# An antibody Fv at the surface of a bacterial thioesterase

The target is a bacterial thioesterase: MPRVFTQTFTVPPDAIDELRHVNNLKYLAWMQDVAIAHSTARGWPLERYLRSGAGFVVRSHAIEYRRPAFLGEEIALHTWVAGFGQRSSPRKYLFRRTRDNQILATAETGWVFVDFRSGQPRDIPDDLRAAFEVVPPEEEEALLAA

The starting Fv, numbered sequentially along each chain, is: VH: QVQLQESGPGLVKPSETLSLTCTVSGFSLTNFDMHWVRQAPGKGLEWLGVIRYDGNAYYNTPFTSRLTISVDTSKNQFSLKLSSVTAADTAVYYCAREIFTDLRHWGQGTLVTVSS VL: EIVLTQSPDFQSVTPKEKVTITCRASQSIGSKLHWYQQKPDQSPKLLIKHADVLFSGIPSRFSGSGSGTDFTLTINSLEAEDAATYYCQQFSIDSFTFGQGTKLEIK

Predicted complex (target, then binder):
Amino acid sequence: MPRVFTQTFTVPPDAIDELRHVNNLKYLAWMQDVAIAHSTARGWPLERYLRSGAGFVVRSHAIEYRRPAFLGEEIALHTWVAGFGQRSSPRKYLFRRTRDNQILATAETGWVFVDFRSGQPRDIPDDLRAAFEVVPPEEEEALLAA
Amino acid sequence: QVQLQESGPGLVKPSETLSLTCTVSGFSLTNFDMHWVRQAPGKGLEWLGVIRYDGNAYYNTPFTSRLTISVDTSKNQFSLKLSSVTAADTAVYYCAREIFTDLRHWGQGTLVTVSS
Amino acid sequence: EIVLTQSPDFQSVTPKEKVTITCRASQSIGSKLHWYQQKPDQSPKLLIKHADVLFSGIPSRFSGSGSGTDFTLTINSLEAEDAATYYCQQFSIDSFTFGQGTKLEIK
Repeated sequence: MPRVFTQTFTVPPDAIDELRHVNNLKYLAWMQDVAIAHSTARGWPLERYLRSGAGFVVRSHAIEYRRPAFLGEEIALHTWVAGFGQRSSPRKYLFRRTRDNQILATAETGWVFVDFRSGQPRDIPDDLRAAFEVVPPEEEEALLAA
Repeated sequence: QVQLQESGPGLVKPSETLSLTCTVSGFSLTNFDMHWVRQAPGKGLEWLGVIRYDGNAYYNTPFTSRLTISVDTSKNQFSLKLSSVTAADTAVYYCAREIFTDLRHWGQGTLVTVSS
Repeated sequence: EIVLTQSPDFQSVTPKEKVTITCRASQSIGSKLHWYQQKPDQSPKLLIKHADVLFSGIPSRFSGSGSGTDFTLTINSLEAEDAATYYCQQFSIDSFTFGQGTKLEIK
């Protein structure tokens, strides 16, 4: 089972801004969607977080836009958990256009695990940690290679 | 296997230009951001600058007037030129490859001594 | 410019002790901080990324914590091979900065 989770999709008309390329805010929506899909595929859908009374909240996003994307282009969105701290986890993303293998954007989300009742950070449980395999360095590096 | 190797003259005269090359193997420079870091004898690490995937270079503020970083993708090389050197520029010079914000891979370093 | 100040500059340590090194940023950097280990006559080696994420292959006795301006590297039960100089490093879009280093020596 690959440690990097990938979704492929075609840029839809509603993603295009007045300048006729993908709206930069749409990248954030795709990041959120793929992170939820990856967590769900690993046995941690939203309902499991809700039952457990704790879950991840976003502390930060960072996005570097390398090249614009256009209507009808096919994008492979790669995401992986870059590791686990005690109460935090960085998630990485790479957007690649499949036609020419060009990197469109790279991104990162800083997640903090919080207790829903108190709102305070708490330790990430072992069974949640075990659900996600940390990507080996060589696999992460290969994503940047063409 | 990823390898980075610094090369250049070990001795440079004051006021001249220090020139170093980093030759990479096991990967193409395409899509990677590449860095120069130096370390004066007995001192800490000093970041010099980066050449990004698109060929644009960014330099640590004290070096902006003297430092040029460039890349030759066809030769799998990137280089450093530091002009108007003094004894204060004596250091071990490292090249390094960035992987998603961290300096993951480092060359072995090359000592450059600035002396008349 | 962001300045990273490490403390202590130097520490003489005994094997099996718990060792704590600090790094303080001149302004908030969130969790945008990495730790490196450099043994004598060697290149630096990545140890911890994003303040508290242990890099692959690094022993579990190493840990990191902190966010904002105050960061800590901890070695639980020091081993002789951990004698090295430790650097924190901040990163931003176009700029990197290292702390001045903390040298650990075995008594």

All structures here are models, and the effects on binding are estimates that no experiment has tested.

## CDR-H3 and the VL loops

In step 1, the VH T101S/VL G30S variant is predicted to bind the target more avidly than the starting design. VH T101 grazes target K92 and E108, while the smaller serine grazes only K92. VL G30 has no stable contact, and its replacement just reaches target R59. Such faint contacts do not explain the gain. The variant becomes the incumbent, the best design so far, on which new mutations are made.

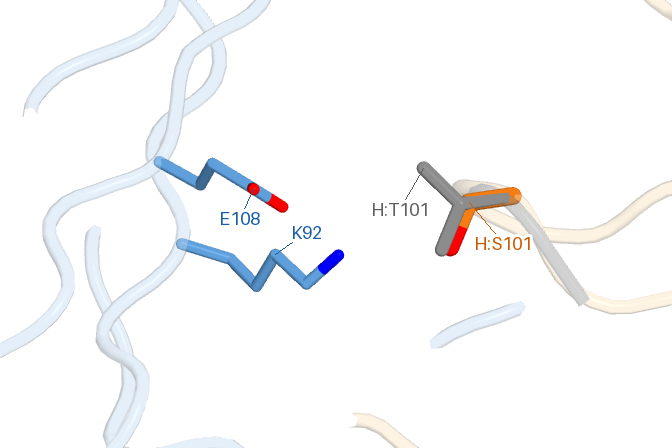
VH T101S beside target K92 and E108, with the old side chain in gray, the new one in orange and target residues in blue. These views use one predicted model apiece and draw its polar contacts as dashes; a bond that most other predictions lack is treated as absent in the text.

Step 2 tries VH R104A/VL H50V, and predicted binding is greatly weakened relative to the incumbent. VH R104, in CDR-H3, forms salt bridges with E140 and E141 on the target's C-terminal helix, and alanine gives up both. In CDR-L2, valine keeps the histidine's contact with target P90 but loses its packing and hydrogen bond with K92. Either loss could matter, and neither mutation is kept.

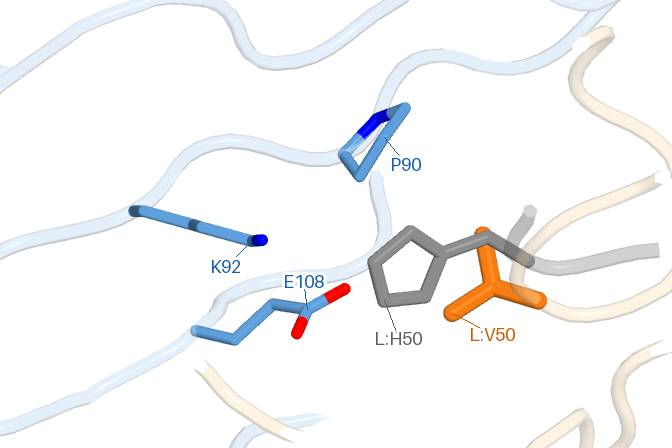
VL H50V with target P90, K92 and E108.

Next to the incumbent, the VH I99N/VL V53Y variant of step 3 is expected to bind far worse. VH I99 rests against target E141 and L144, while VL V53 lies over target G83, F84 and P90. The variant cannot be placed reliably, so its contacts are unknown. Asparagine may be too polar for the first site, or tyrosine too bulky for the second. The incumbent stands.

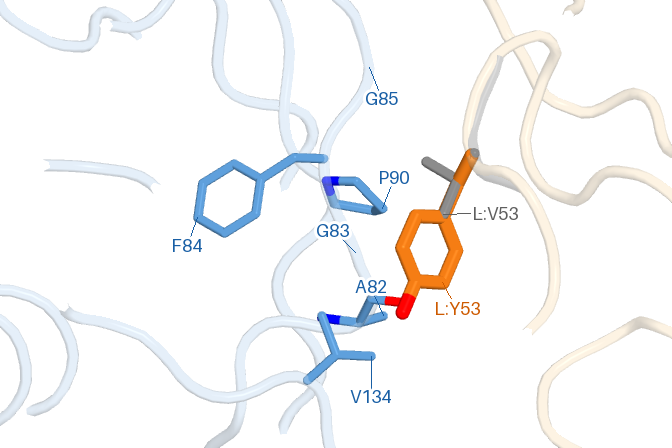
VL V53Y, laid onto the earlier design's pose, near target G83, F84 and P90.

In step 4, VH R104E/VL K32R is predicted to bind less avidly than the incumbent. Glutamate replaces the arginine's salt bridges with a negative charge beside target E140. New salt bridges join VL R32 to target E108 and VH D102 to target K92, but they apparently fall short of compensating. Both mutations are dropped.

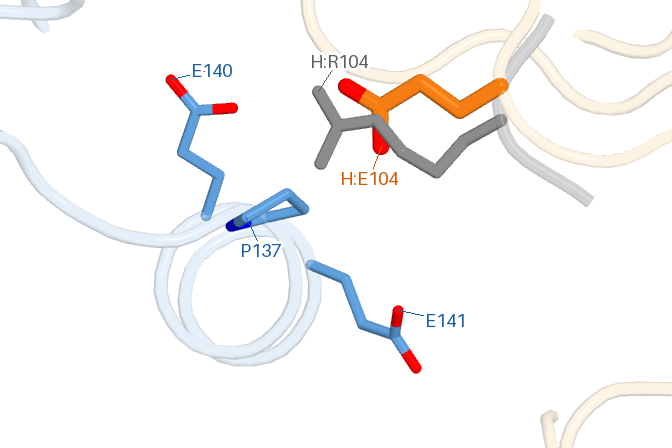
VH R104E with target P137, E140 and E141.

## The VL edge and CDR-H1

Step 5 tries VL S31Q/D52E, and predicted binding is improved relative to the incumbent. VL S31 hydrogen-bonds to target R59. The longer glutamine keeps that bond, lies against R59 and also bonds to target S88. VL E52 retains the aspartate's bond to S88 but leaves target G85, and VL S67 gains a bond to R59. This richer polar network plausibly explains the gain, although neither mutation can be credited alone. Both enter the incumbent.

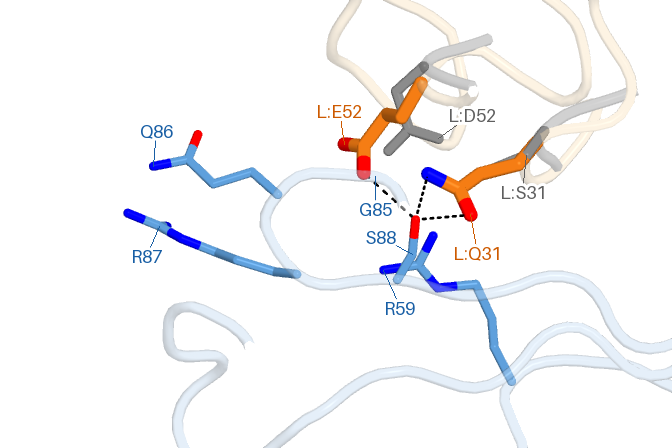
VL S31Q/D52E with target R59, G85 and S88.

Compared with this new incumbent, VH F32L/VL S56K in step 6 is modeled to bind worse. The VH F32 ring covers target L144 and A145, whereas leucine holds neither, and the salt bridge from VH R97 to target E141 also disappears. VL K56 stays against target P137 and adds a salt bridge to E138, which seems insufficient to offset the losses along the helix. The pair is discarded.

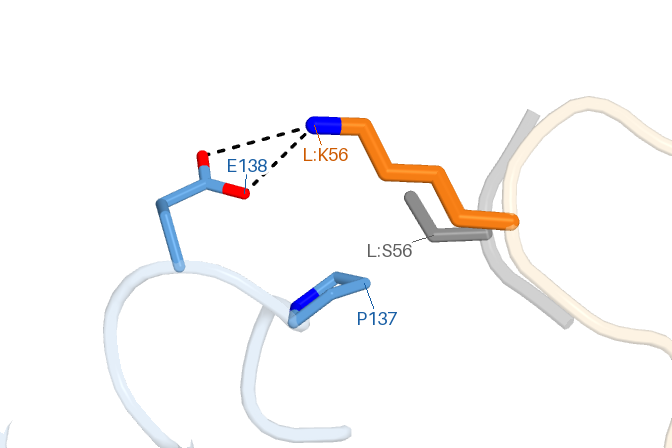
VL S56K with target P137 and E138.

## Around the target's C-terminal helix

In step 7, VH L29V/R104D is expected to bind far less avidly than the incumbent. Neither residue at VH 29 has a lasting target contact. Aspartate at VH 104 forfeits the salt bridges and brings a like charge near target E141, and the Fv shifts on the target. Charge reversal is the likelier cause, though VH L29V could alter the shape of CDR-H1. Neither is retained.

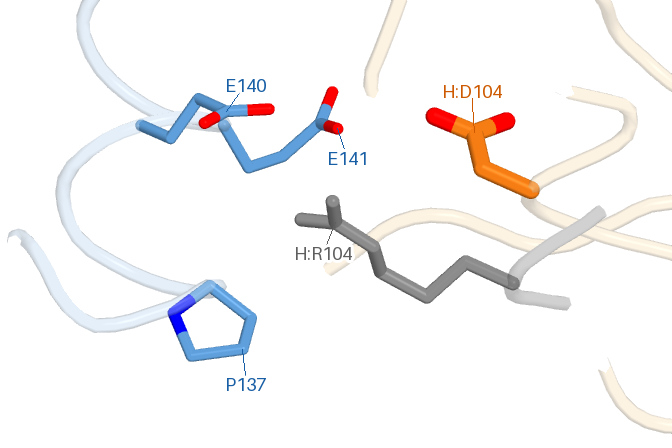
VH R104D with target P137, E140 and E141.

For step 8, VH H105F/VL V53I, the prediction is much weaker binding than the incumbent's. Phenylalanine still touches target E141 but cannot supply the histidine's hydrogen bond. Isoleucine meets the same target residues as valine: G83, F84 and P90. The pose changes, separating VH F32 from target A145 and VH I99 from E141. The missing bond or the added bulk could be responsible, and the incumbent stays.

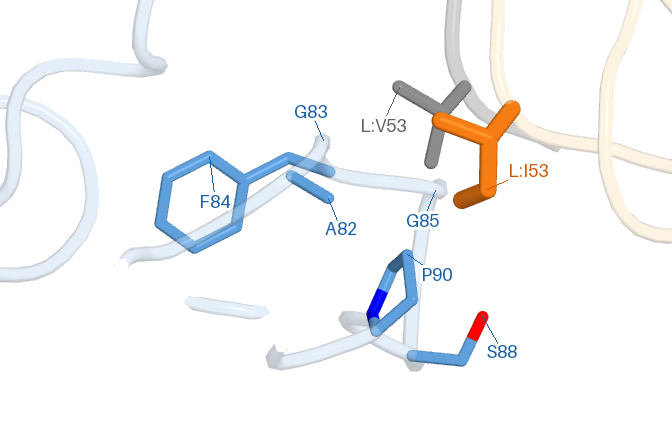
VL V53I with target G83, F84 and P90.

Next to the incumbent, VH F32L/VL Q31G in step 9 is predicted to bind worse. Leucine again loses target L144 and A145, and VH R97 again loses its salt bridge, suggesting that the ring helps seat its neighbors. Glycine, having no side chain, drops the VL 31 bonds to target R59 and S88, and VL S67 also lets go of R59. Both mutations are set aside.

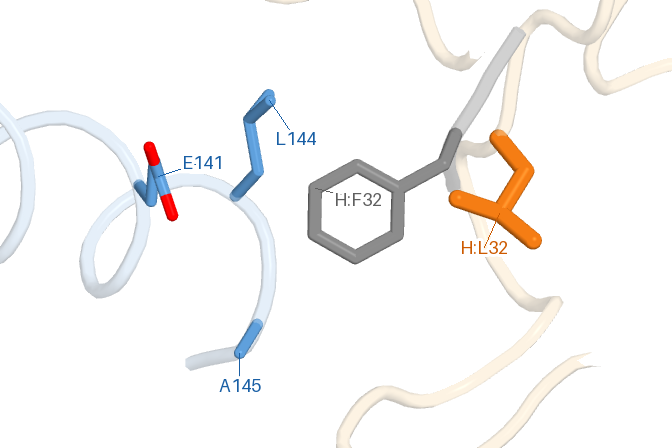
VH F32L with target E141, L144 and A145.

In step 10, VH R104D/VL E52D is expected to bind far less avidly than the incumbent. VH D104 once more faces target E141 with a like charge. The shorter aspartate at VL 52 no longer reaches target S88, although it does in the starting design, and VL H50 loses its hold on target K92. The resemblance to step 7 points toward VH R104D without isolating it. The incumbent is unchanged.

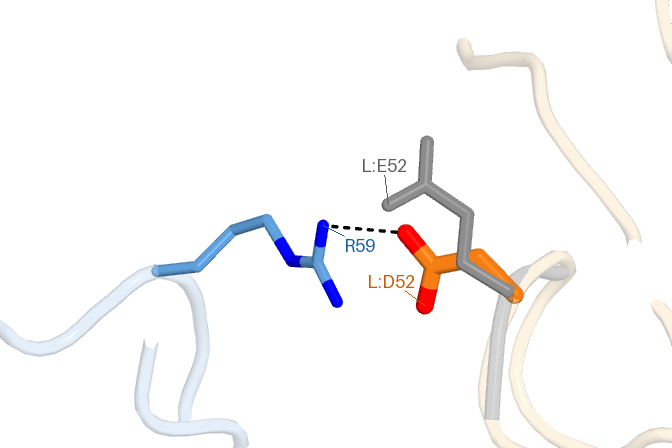
VL E52D near target R59, with the old binder laid onto the new pose.

## The VH loops

Step 11 tries VH Y53F/F100S, and computed binding is greatly weakened relative to the incumbent. VH Y53 leans on target R66, while VH F100 nestles among target W80, K92, L94, T106, E140 and L144. No dependable pose emerges for the variant. The first mutation removes only a hydroxyl and the second a whole ring, making F100S the stronger suspect. Neither goes forward.

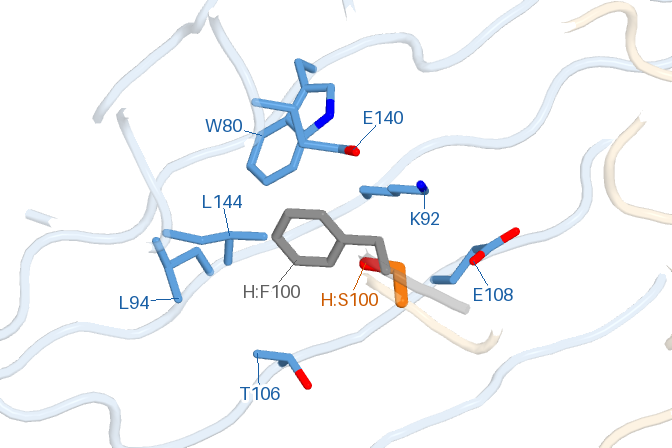
VH F100S among target W80, K92, L94, T106 and L144.

Set against the incumbent, VH R52Y/R104I in step 12 is expected to bind worse. Arginine and tyrosine at VH 52 both merely skim target E64. Isoleucine at VH 104 brushes target P137 and cannot pair with E140 or E141, while VL H50 loses target K92. As with alanine, the result suggests that this site rewards a positive charge beyond simply avoiding a negative one. The pair is rejected.

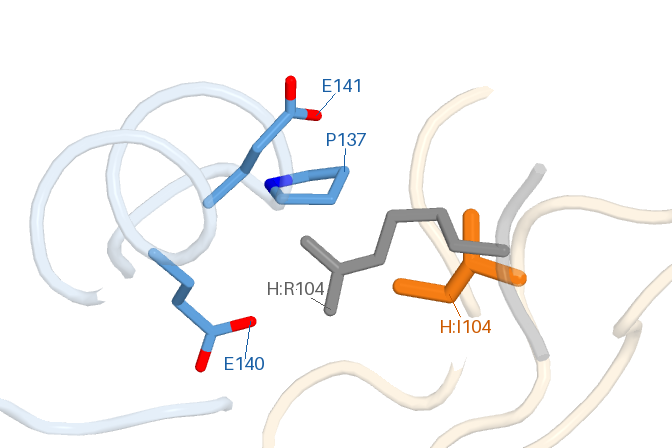
VH R104I with target P137, E140 and E141.

In step 13, VH F32T/E98M is predicted to bind far less avidly than the incumbent. Threonine, like leucine, fails to replace the ring against target L144 and A145. Methionine loses the glutamate's slight contact with L144, and the backbone hydrogen bonds from VH N31 to target R66 and VH F100 to target K92 vanish. Both loops may be disturbed, and the incumbent remains.

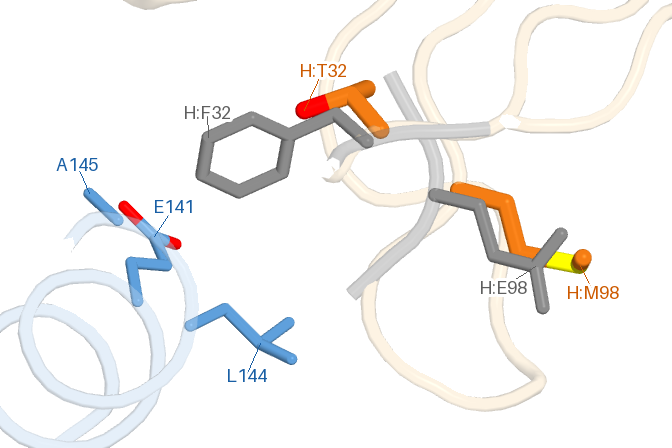
VH F32T/E98M with target E141, L144 and A145.

For step 14, VH E98F/F100H, modeled binding falls far below the incumbent's. Phenylalanine at VH 98 finds no stable partner. Histidine at VH 100 keeps target W80, E140 and L144 but loses the strand residues K92, L94 and T106. A smaller, more polar ring may suit this site poorly, though replacing VH E98 accompanies a large drop in step 13 too. Neither mutation is adopted.

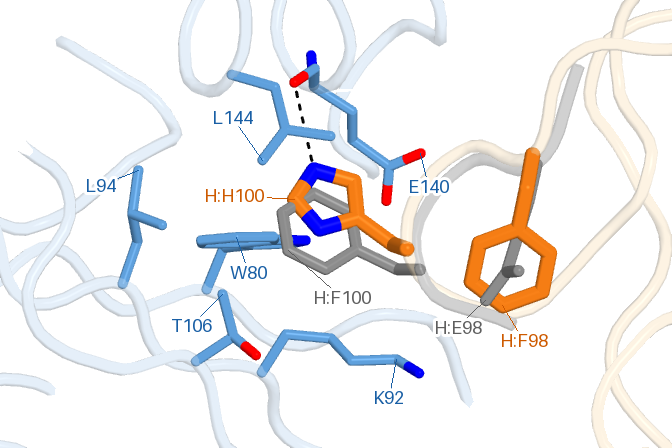
VH E98F/F100H with target W80, K92, T106 and L144.

Next to the incumbent, VH N31K/I99F in step 15 is predicted to bind better. Lysine trades the asparagine's contacts with target R66, I103 and L144 for packing against A145 and a hydrogen bond to the A146 backbone. Phenylalanine keeps the isoleucine's contacts with target E141 and L144 and extends to W80, K92 and E140. Neighboring VH F100 gives up E140, L144 and its backbone bond to K92, so the two rings appear to share the site. The effects of the two mutations cannot be separated, and both are kept.

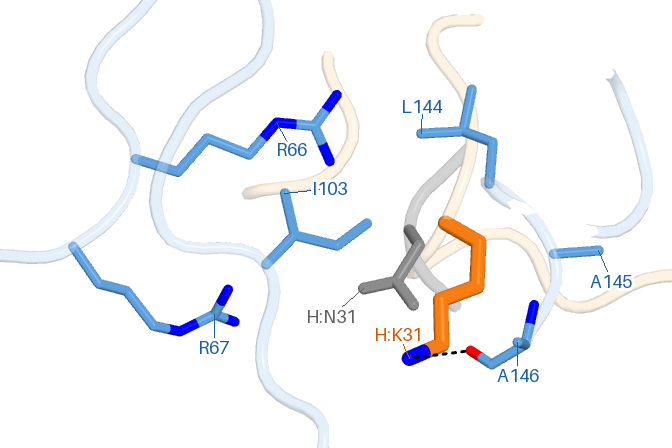
VH N31K with target R66, I103, L144, A145 and A146.

## The whole interface

The best design carries VH N31K/I99F/T101S and VL G30S/S31Q/D52E. It is predicted to bind far better than the starting Fv, with a confidently modeled interface.

Its sequence is: VH: QVQLQESGPGLVKPSETLSLTCTVSGFSLTKFDMHWVRQAPGKGLEWLGVIRYDGNAYYNTPFTSRLTISVDTSKNQFSLKLSSVTAADTAVYYCAREFFSDLRHWGQGTLVTVSS VL: EIVLTQSPDFQSVTPKEKVTITCRASQSISQKLHWYQQKPDQSPKLLIKHAEVLFSGIPSRFSGSGSGTDFTLTINSLEAEDAATYYCQQFSIDSFTFGQGTKLEIK

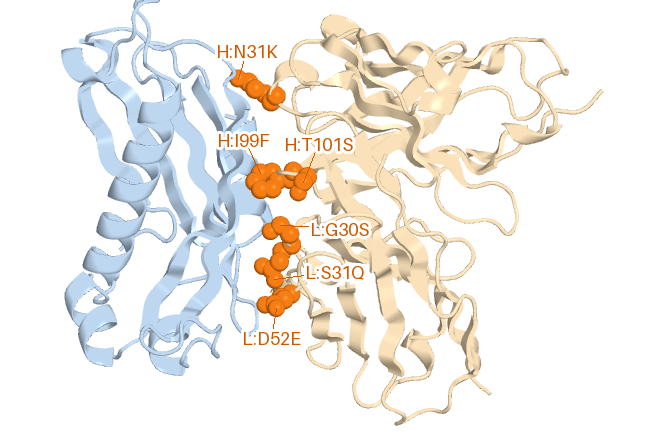
The final complex, with the target in pale blue, the binder in pale orange and side chains that differ from the start as orange spheres.

Because the mutations come in pairs, preferences at single positions are inferences. At the target's acidic E140 and E141, the predictions favor positive charge and hydrogen bonding, supplied by VH R104, R97 and H105. They favor aromatic rings alongside: VH F32 on target L144 and A145, and VH F99 and F100 around target W80 and K92. Lysine at VH 31 appears to suit the target's C-terminal end.

On the VL side, the predictions favor longer polar side chains, Q31 and E52, reaching the patch formed by target R59 and S88. They also favor keeping VL H50 and the compact V53 over target P90.

The predictions disfavor acidic or aliphatic residues at VH 104, nonaromatic residues at VH 32, and smaller or polar residues at VH 99 and 100. Replacing VH E98 or H105 also looks risky. In these models, a new salt bridge elsewhere does not make up for lost contacts with the target's C-terminal helix.